User: The target is thiol reductase thioredoxin from Cytophagales.

Target sequence: MIELAEDNLNEIIASNDKVMVQYGATWCGNCRVTKPKFKRMAGENEGIVFVYVDAEKLPNSRKLAEVNNLPTFAGFKNGSLVSQAAGNKTETITGILDEVTNN

Starting minibinder: SMEELERELEEVEKKYPNDIEKQAMAIYNILIKAKRLAENDEELKKKLRRMTERAMRIVRRIEKSGKYPGNQHIRVLRNFAKKILRKLAQ

Here is the predicted structure of the unmutated complex.
């Protein structure tokens, strides 16, 4: 799992065909619960790039999805957003992962 | 400045000798900044090419070691560096 330091999620999406993103913030309690789940999934899915984005610090990376609540999970395939959902359940994350890996 | 980024790239392996993931992301962030500076400057594009070729040598050395198979940080750096080189060749 990559913790994004520069506001450059667009370059990661452009250079990698399958990207999973968790949008979070330091004040977000649910994000602290979902972050280790997301990191574990990154280790289980080596063909997919998993990125953690602080949605408060990285506005250009945030606007690549519709981030209205935290955590928000977004899947990108071949440079395009294909699925997103807010929530703290594992099924929320795996549902997006399935959209990124299918077809 | 581009000169500062070149110095940072020359020092990155010494700065992170044992943390390959931090080393890879530091190189990646240097190249992101260098690409922005070089966007409309042919002389800076020559420097960008040399910096990116150096980054590729570091990536290849890490991959040849066999110690980090499938590492996402190395993959992200490699894919970005290849993209820069392809665009500069056009």
């Amino acid at each position: 799992m990559i913790e994004l330091a520069e506001d450059n999620l667009n370059e990661i999406i452009a250079s990698n065909d399958k990207v999973m993103v968790q949008y979070g913030a330091t004040w977000c309690g649910n994000c602290r619960v979902t972050k280790p789940k997301f990191k574990r999934m990154a280790g289980e899915n080596e063909g997919i790039v998993f990125v953690y984005v602080d949605a408060e610090k990285l506005p250009n990376s945030r606007k690549l999805a519709e981030v209205n609540n935290l955590p928000t999970f977004a899947g990108f395939k071949n440079g395009s957003l294909v699925s997103q959902a807010a929530g703290n359940k594992t099924e929320t994350i795996t549902g997006i992962l399935d959209e990124v890996t299918n077809n | 400045s581009m000169e500062e980024l070149e110095r940072e790239l020359e020092e990155v392996e010494k700065k992170y000798p044992n943390d390959i993931e931090k080393q890879a992301m530091a190189i990646y962030n240097i190249l992101i900044k260098a690409k922005r500076l070089a966007e409309n400057d042919e002389e800076l594009k020559k420097k960008l090419r040399r910096m990116t070729e150096r980054a590729m040598r570091i990536v290849r050395r890490i991959e040849k070691s066999g110690k980090y198979p499938g590492n996402q940080h190395i993959r992200v750096l490699r894919n970005f560096a290849k993209k820069i080189l392809r665009k500069l060749a056009q």

Reply: All structures and binding effects discussed here are computed predictions, not measurements.

User: The first mutant changes the binder by R75->I/K83->F. R75 hydrogen-bonds to the backbone of target E46, and K83 forms a salt bridge with target E11. What happens?

Reply: Predicted affinity is much higher, and this becomes the baseline. F83 rests against target A14 and S15, while I75 only grazes the target. Binder N29 and K33 lose their contacts with target E6. The small side chains of A14 and S15 may offer a good seat for a ring, though neither mutation is tested alone.

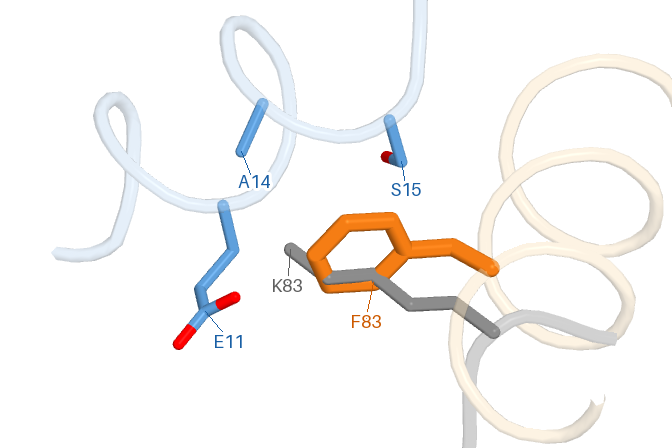
Binder K83->F beside target E11, A14 and S15, with the old side chain gray, the new one orange and target residues blue. The close-ups each come from a single predicted structure, whose polar contacts are dashed; a bond that most other predictions lack is treated as absent in the text.

User: What about Q72->T/F83->W? Q72 hydrogen-bonds to the target backbone at M1, I48 and F50, and F83 covers target A14 and S15.

Reply: This mutant comes out far behind in the prediction. W83 keeps the ring's contacts and adds target E11, but T72 touches target I2 without making the backbone bonds. Threonine may be too short to reach them, although the bulkier W83 could also contribute.

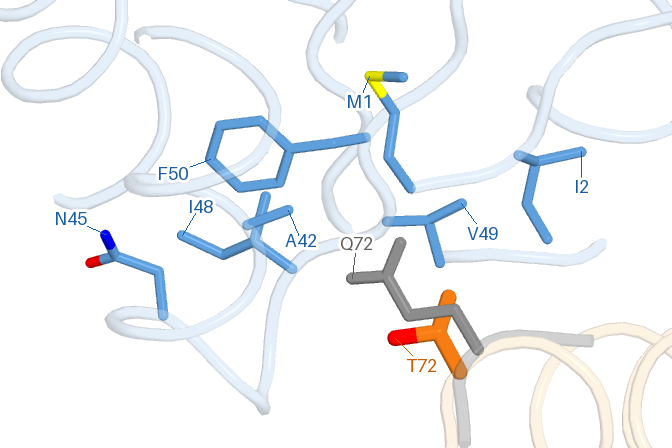
Binder Q72->T near target M1, I2, I48 and F50.

User: Next is Y28->E/N79->S. Y28 brushes target N8, E11 and I12, while N79 hydrogen-bonds to target N16.

Reply: The pair is predicted to diminish binding sharply. No reliable bound arrangement emerges, so contacts cannot explain the loss. A negative charge near target E11 and a shorter reach toward N16 are both plausible costs.

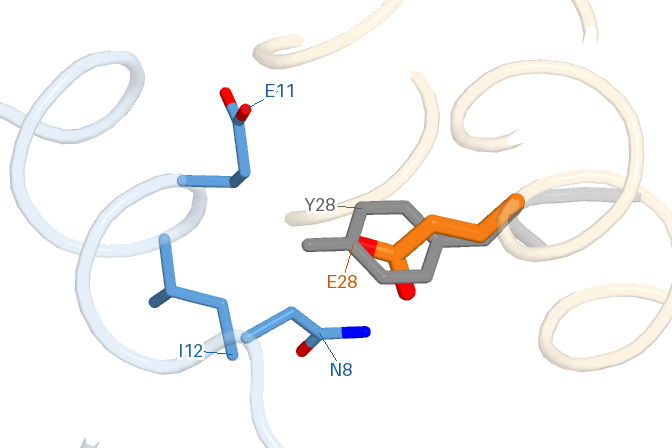
Binder Y28->E, laid onto the earlier design's pose, near target N8, E11 and I12.

User: How does V76->L fare? The valine sits against target I2 and V49.

Reply: Predicted affinity is much lower. L76 touches target I2 and I12 but loses V49, and binder I32 slips away from target E11. This hydrophobic spot seems sensitive to shape, with leucine's extra length perhaps disturbing the fit.

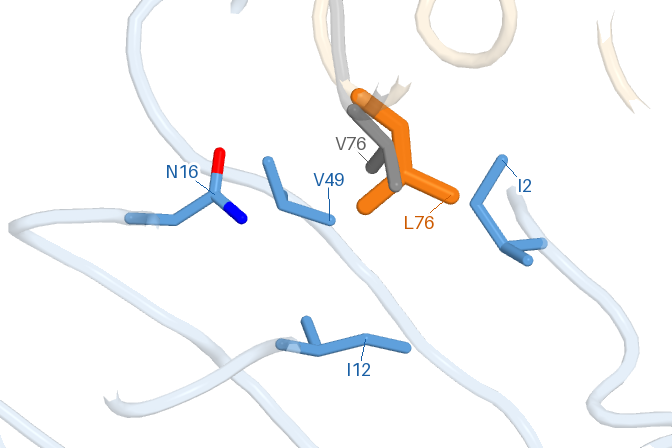
Binder V76->L among target I2, I12, N16 and V49.

User: And F80->T/F83->M? F80 leans on target E11, and F83 on target A14 and S15.

Reply: That comes out behind in the prediction. Both new side chains merely skim target S15. Broad rings probably cover this target helix better than a small threonine and a flexible methionine.

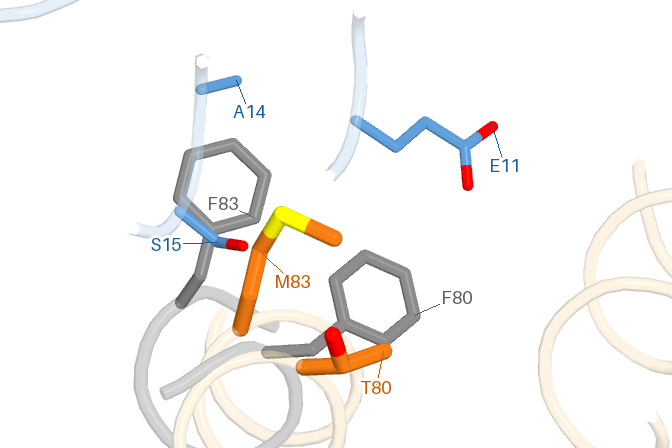
Binder F80->T/F83->M beside target E11, A14 and S15.

User: Consider N29->S/F83->H. N29 hardly reaches target E6 and N8, while F83 lies over target A14 and S15.

Reply: Together they are predicted to diminish binding greatly. S29 gains a hydrogen bond to target E6, but H83 keeps only the S15 contact. A more polar ring may suit the methyl group of target A14 poorly, though the two effects cannot be separated.

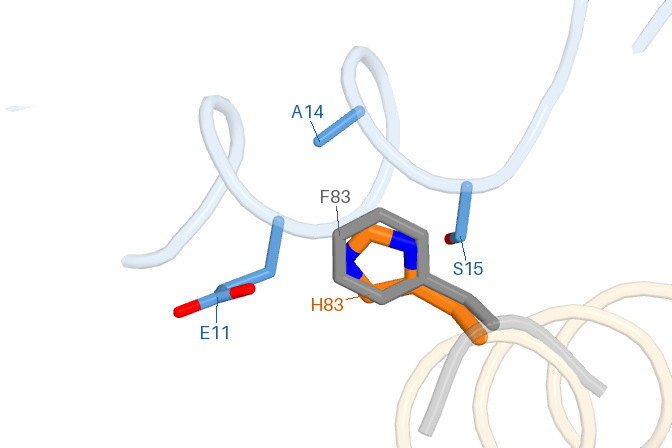
Binder F83->H near target E11, A14 and S15.

User: What does Y28->H/Q72->M do? Y28 lightly touches target N8, E11 and I12, and Q72 bonds to the target backbone.

Reply: Predicted affinity is lower. H28 meets target I12, and M72 spreads across target M1, I2, A42, V49 and F50. Methionine lacks the amide that makes the backbone bonds, and added packing may not make up for them.

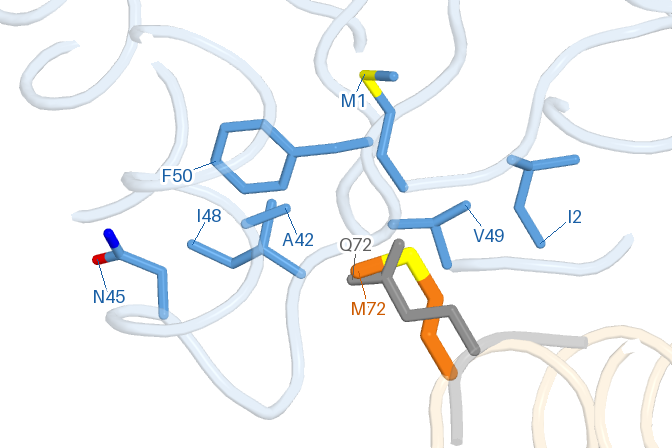
Binder Q72->M among target M1, I2, A42, V49 and F50.

User: What about K47->R? This lysine, in the binder's third helix, has no lasting contact with the target.

Reply: Predicted affinity is essentially unchanged, and the baseline keeps lysine. Arginine makes no lasting contact either, consistent with a swap that preserves charge away from the interface.

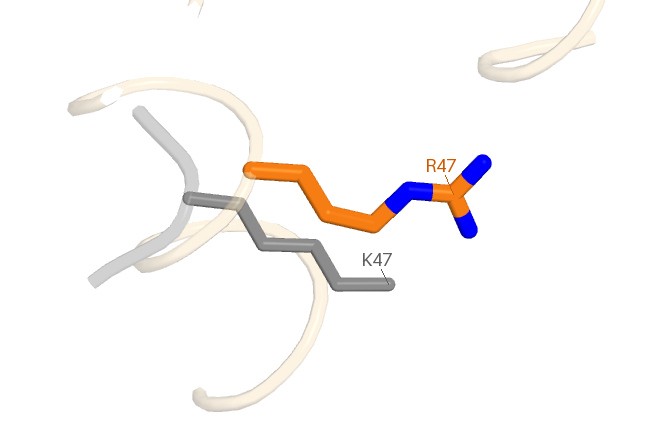
Binder K47->R, with no target residue close enough to draw.

User: Next is N29->S/F80->H. N29 grazes target E6 and N8, and F80 rests on target E11.

Reply: The prediction puts it far behind. S29 scarcely touches target E6, H80 only brushes target E11 and S15, and binder I32 loses its E11 contact. Looser packing around that glutamate is a possible cause, although serine may share the blame.

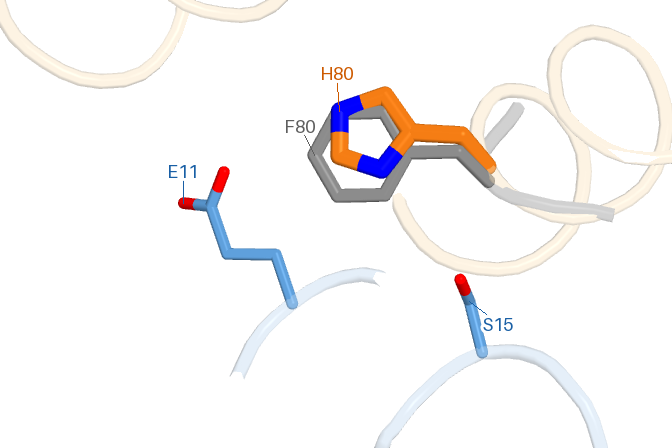
Binder F80->H beside target E11 and S15.

User: And N79->T/F80->Q? N79 hydrogen-bonds to target N16, and neighboring F80 contacts target E11.

Reply: Predicted affinity is far lower. The binder has no dependable placement, leaving no new contacts to interpret. Removing a hydrogen-bonding amide and the adjacent ring may take too much support from its fourth helix.

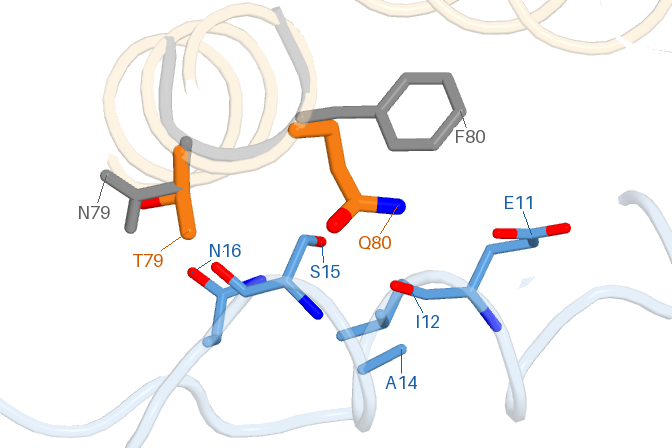
Binder N79->T/F80->Q, laid onto the earlier design's pose, near target E11, S15 and N16.

User: How about Y28->F? The tyrosine makes only glancing contact with target N8, E11 and I12.

Reply: This mutation is predicted to boost binding strongly, and it joins R75->I/K83->F in the baseline. F28 settles against target E11 and I12. Binder N29 now touches target E6 and hydrogen-bonds to N8, while binder V76 gains target I12. Only a hydroxyl is removed, which probably lets the ring sit closer to hydrophobic I12 without burying a polar group.

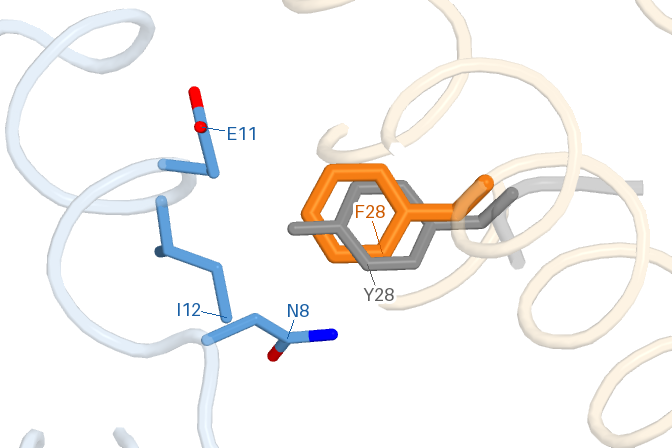
Binder Y28->F beside target N8, E11 and I12.

User: What happens with F28->Y/Q72->M? F28 lies against target E11 and I12, and Q72 bonds to the backbone of target M1, I48 and F50.

Reply: It falls far behind the baseline in the prediction. Y28 hydrogen-bonds to target N8, while binder N29 loses its own bond there. M72 again offers packing without backbone bonds. Restoring the hydroxyl undoes the previous gain, and methionine may add a further cost.

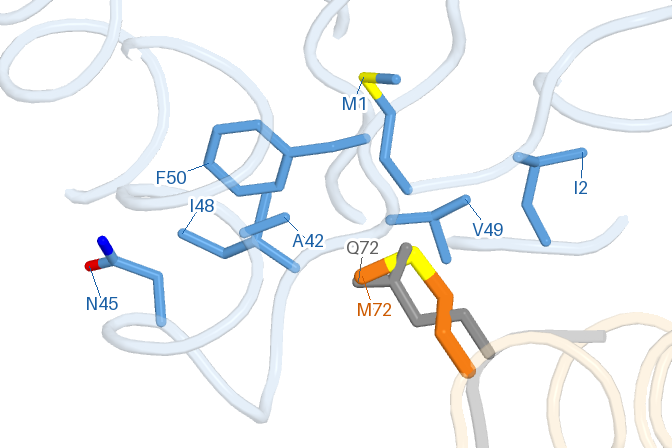
Binder Q72->M near target I2, A42, I48, V49 and F50.

User: Consider I32->V/Q72->N. I32 touches target N8 and E11, while Q72 makes its backbone bonds and contacts target I2 and V49.

Reply: Predicted affinity is higher, so both mutations enter the baseline. N72 preserves those backbone bonds and contacts. V32 keeps target E11, binder F28 picks up target N8, and binder M25 meets target I2. The shorter side chains may allow a closer fit with the same chemistry, but neither can be credited alone.

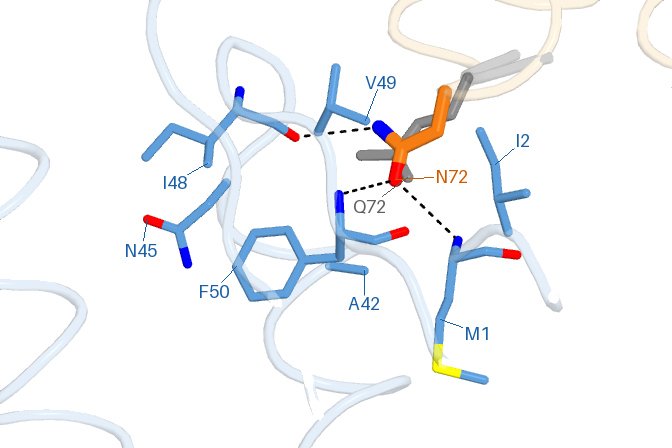
Binder Q72->N among target M1, I2, I48, V49 and F50.

User: What about K35->Q/F80->L? K35 forms a salt bridge with target E11, and F80 covers target E11 and S15.

Reply: The combination is predicted to diminish binding. Both replacements make only faint contact, and binder F28 loses target N8. Giving up the charge pair, the ring's broad surface or both probably accounts for it.

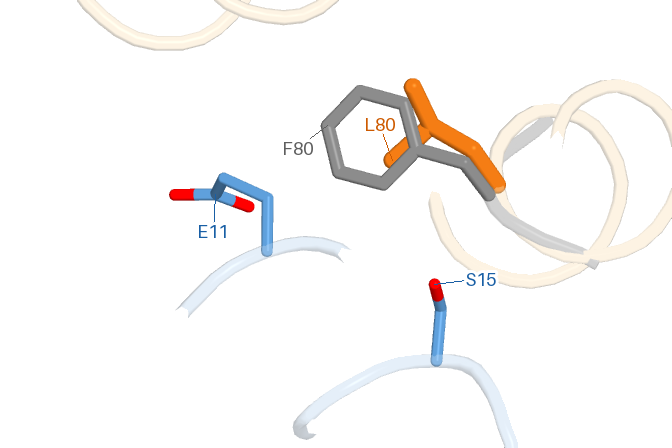
Binder F80->L near target E11 and S15.

User: And N29->V/K35->I? N29 touches target E6 and hydrogen-bonds to N8, while K35 pairs with target E11.

Reply: This mutant comes out behind in the prediction. V29 still touches E6 but cannot bond to N8, and I35 has no persistent target contact. Hydrophobic side chains appear poorly matched to this polar patch.

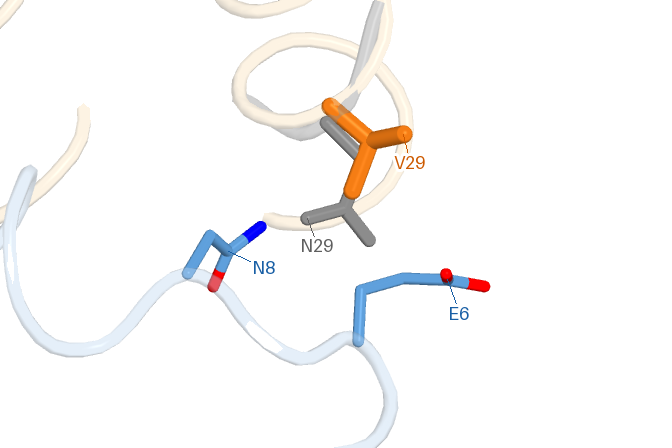
Binder N29->V beside target E6 and N8.

User: How does N29->D/N79->R fare? N29 sits by target E6 and bonds to N8, and N79 bonds to target N16.

Reply: Predicted affinity is lower, so the baseline stands. Both hydrogen bonds survive, but D29 puts a negative charge close to target E6. Repulsion is a likely cost, and holding a long, flexible arginine in place may be another.

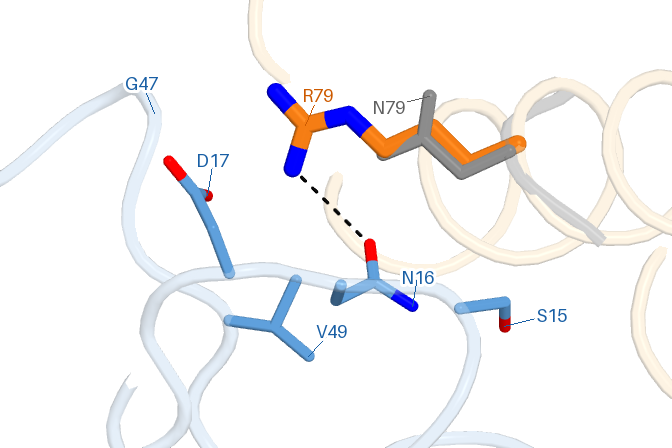
Binder N79->R near target S15, N16 and D17.

User: Which design is best overall?

Reply: The one carrying Y28->F/I32->V/Q72->N/R75->I/K83->F. Its predicted affinity is much higher than the starting binder's, and its interface is modelled with confidence.

Final sequence: SMEELERELEEVEKKYPNDIEKQAMAIFNILVKAKRLAENDEELKKKLRRMTERAMRIVRRIEKSGKYPGNNHIIVLRNFAKFILRKLAQ

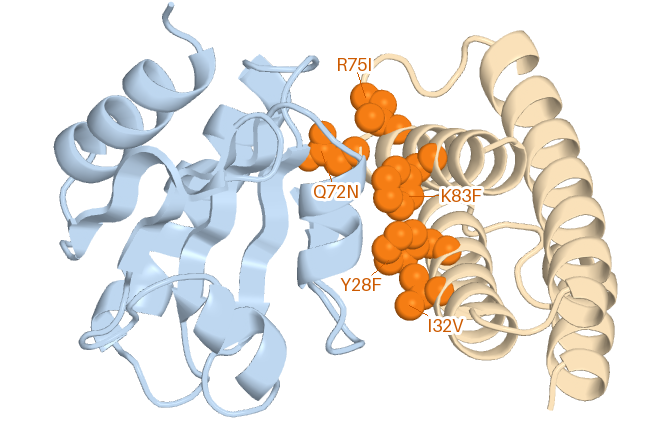
The whole final complex, with the target pale blue, the binder pale orange and side chains that differ from the start as orange spheres.

User: What does this target want from a binder?

Reply: The predictions favor close hydrophobic packing flanked by specific polar bonds, supplied by the binder's second and fourth helices. On the fourth, they favor an amide at 72 for the backbone of target M1, I48 and F50, a compact valine at 76 against target I2, I12 and V49, and asparagine at 79 for target N16. Phenylalanines at 80 and 83 cover the target helix around E11 and S15.

On the second helix, they favor phenylalanine at 28 against target I12, a neutral amide at 29 for target N8, and valine at 32 and a positive lysine at 35 beside target E11. Binder M25 and H73 add packing around target I2.

The clearest things to avoid, each isolated by a single mutation, are a ring hydroxyl at binder position 28 and the longer leucine at 76. With less certainty, since these mutations come in pairs, the predictions also disfavor losing the amide at 72 or 79, replacing either phenylalanine at 80 or 83, removing the charge at 35, and placing an acid at 29 next to target E6.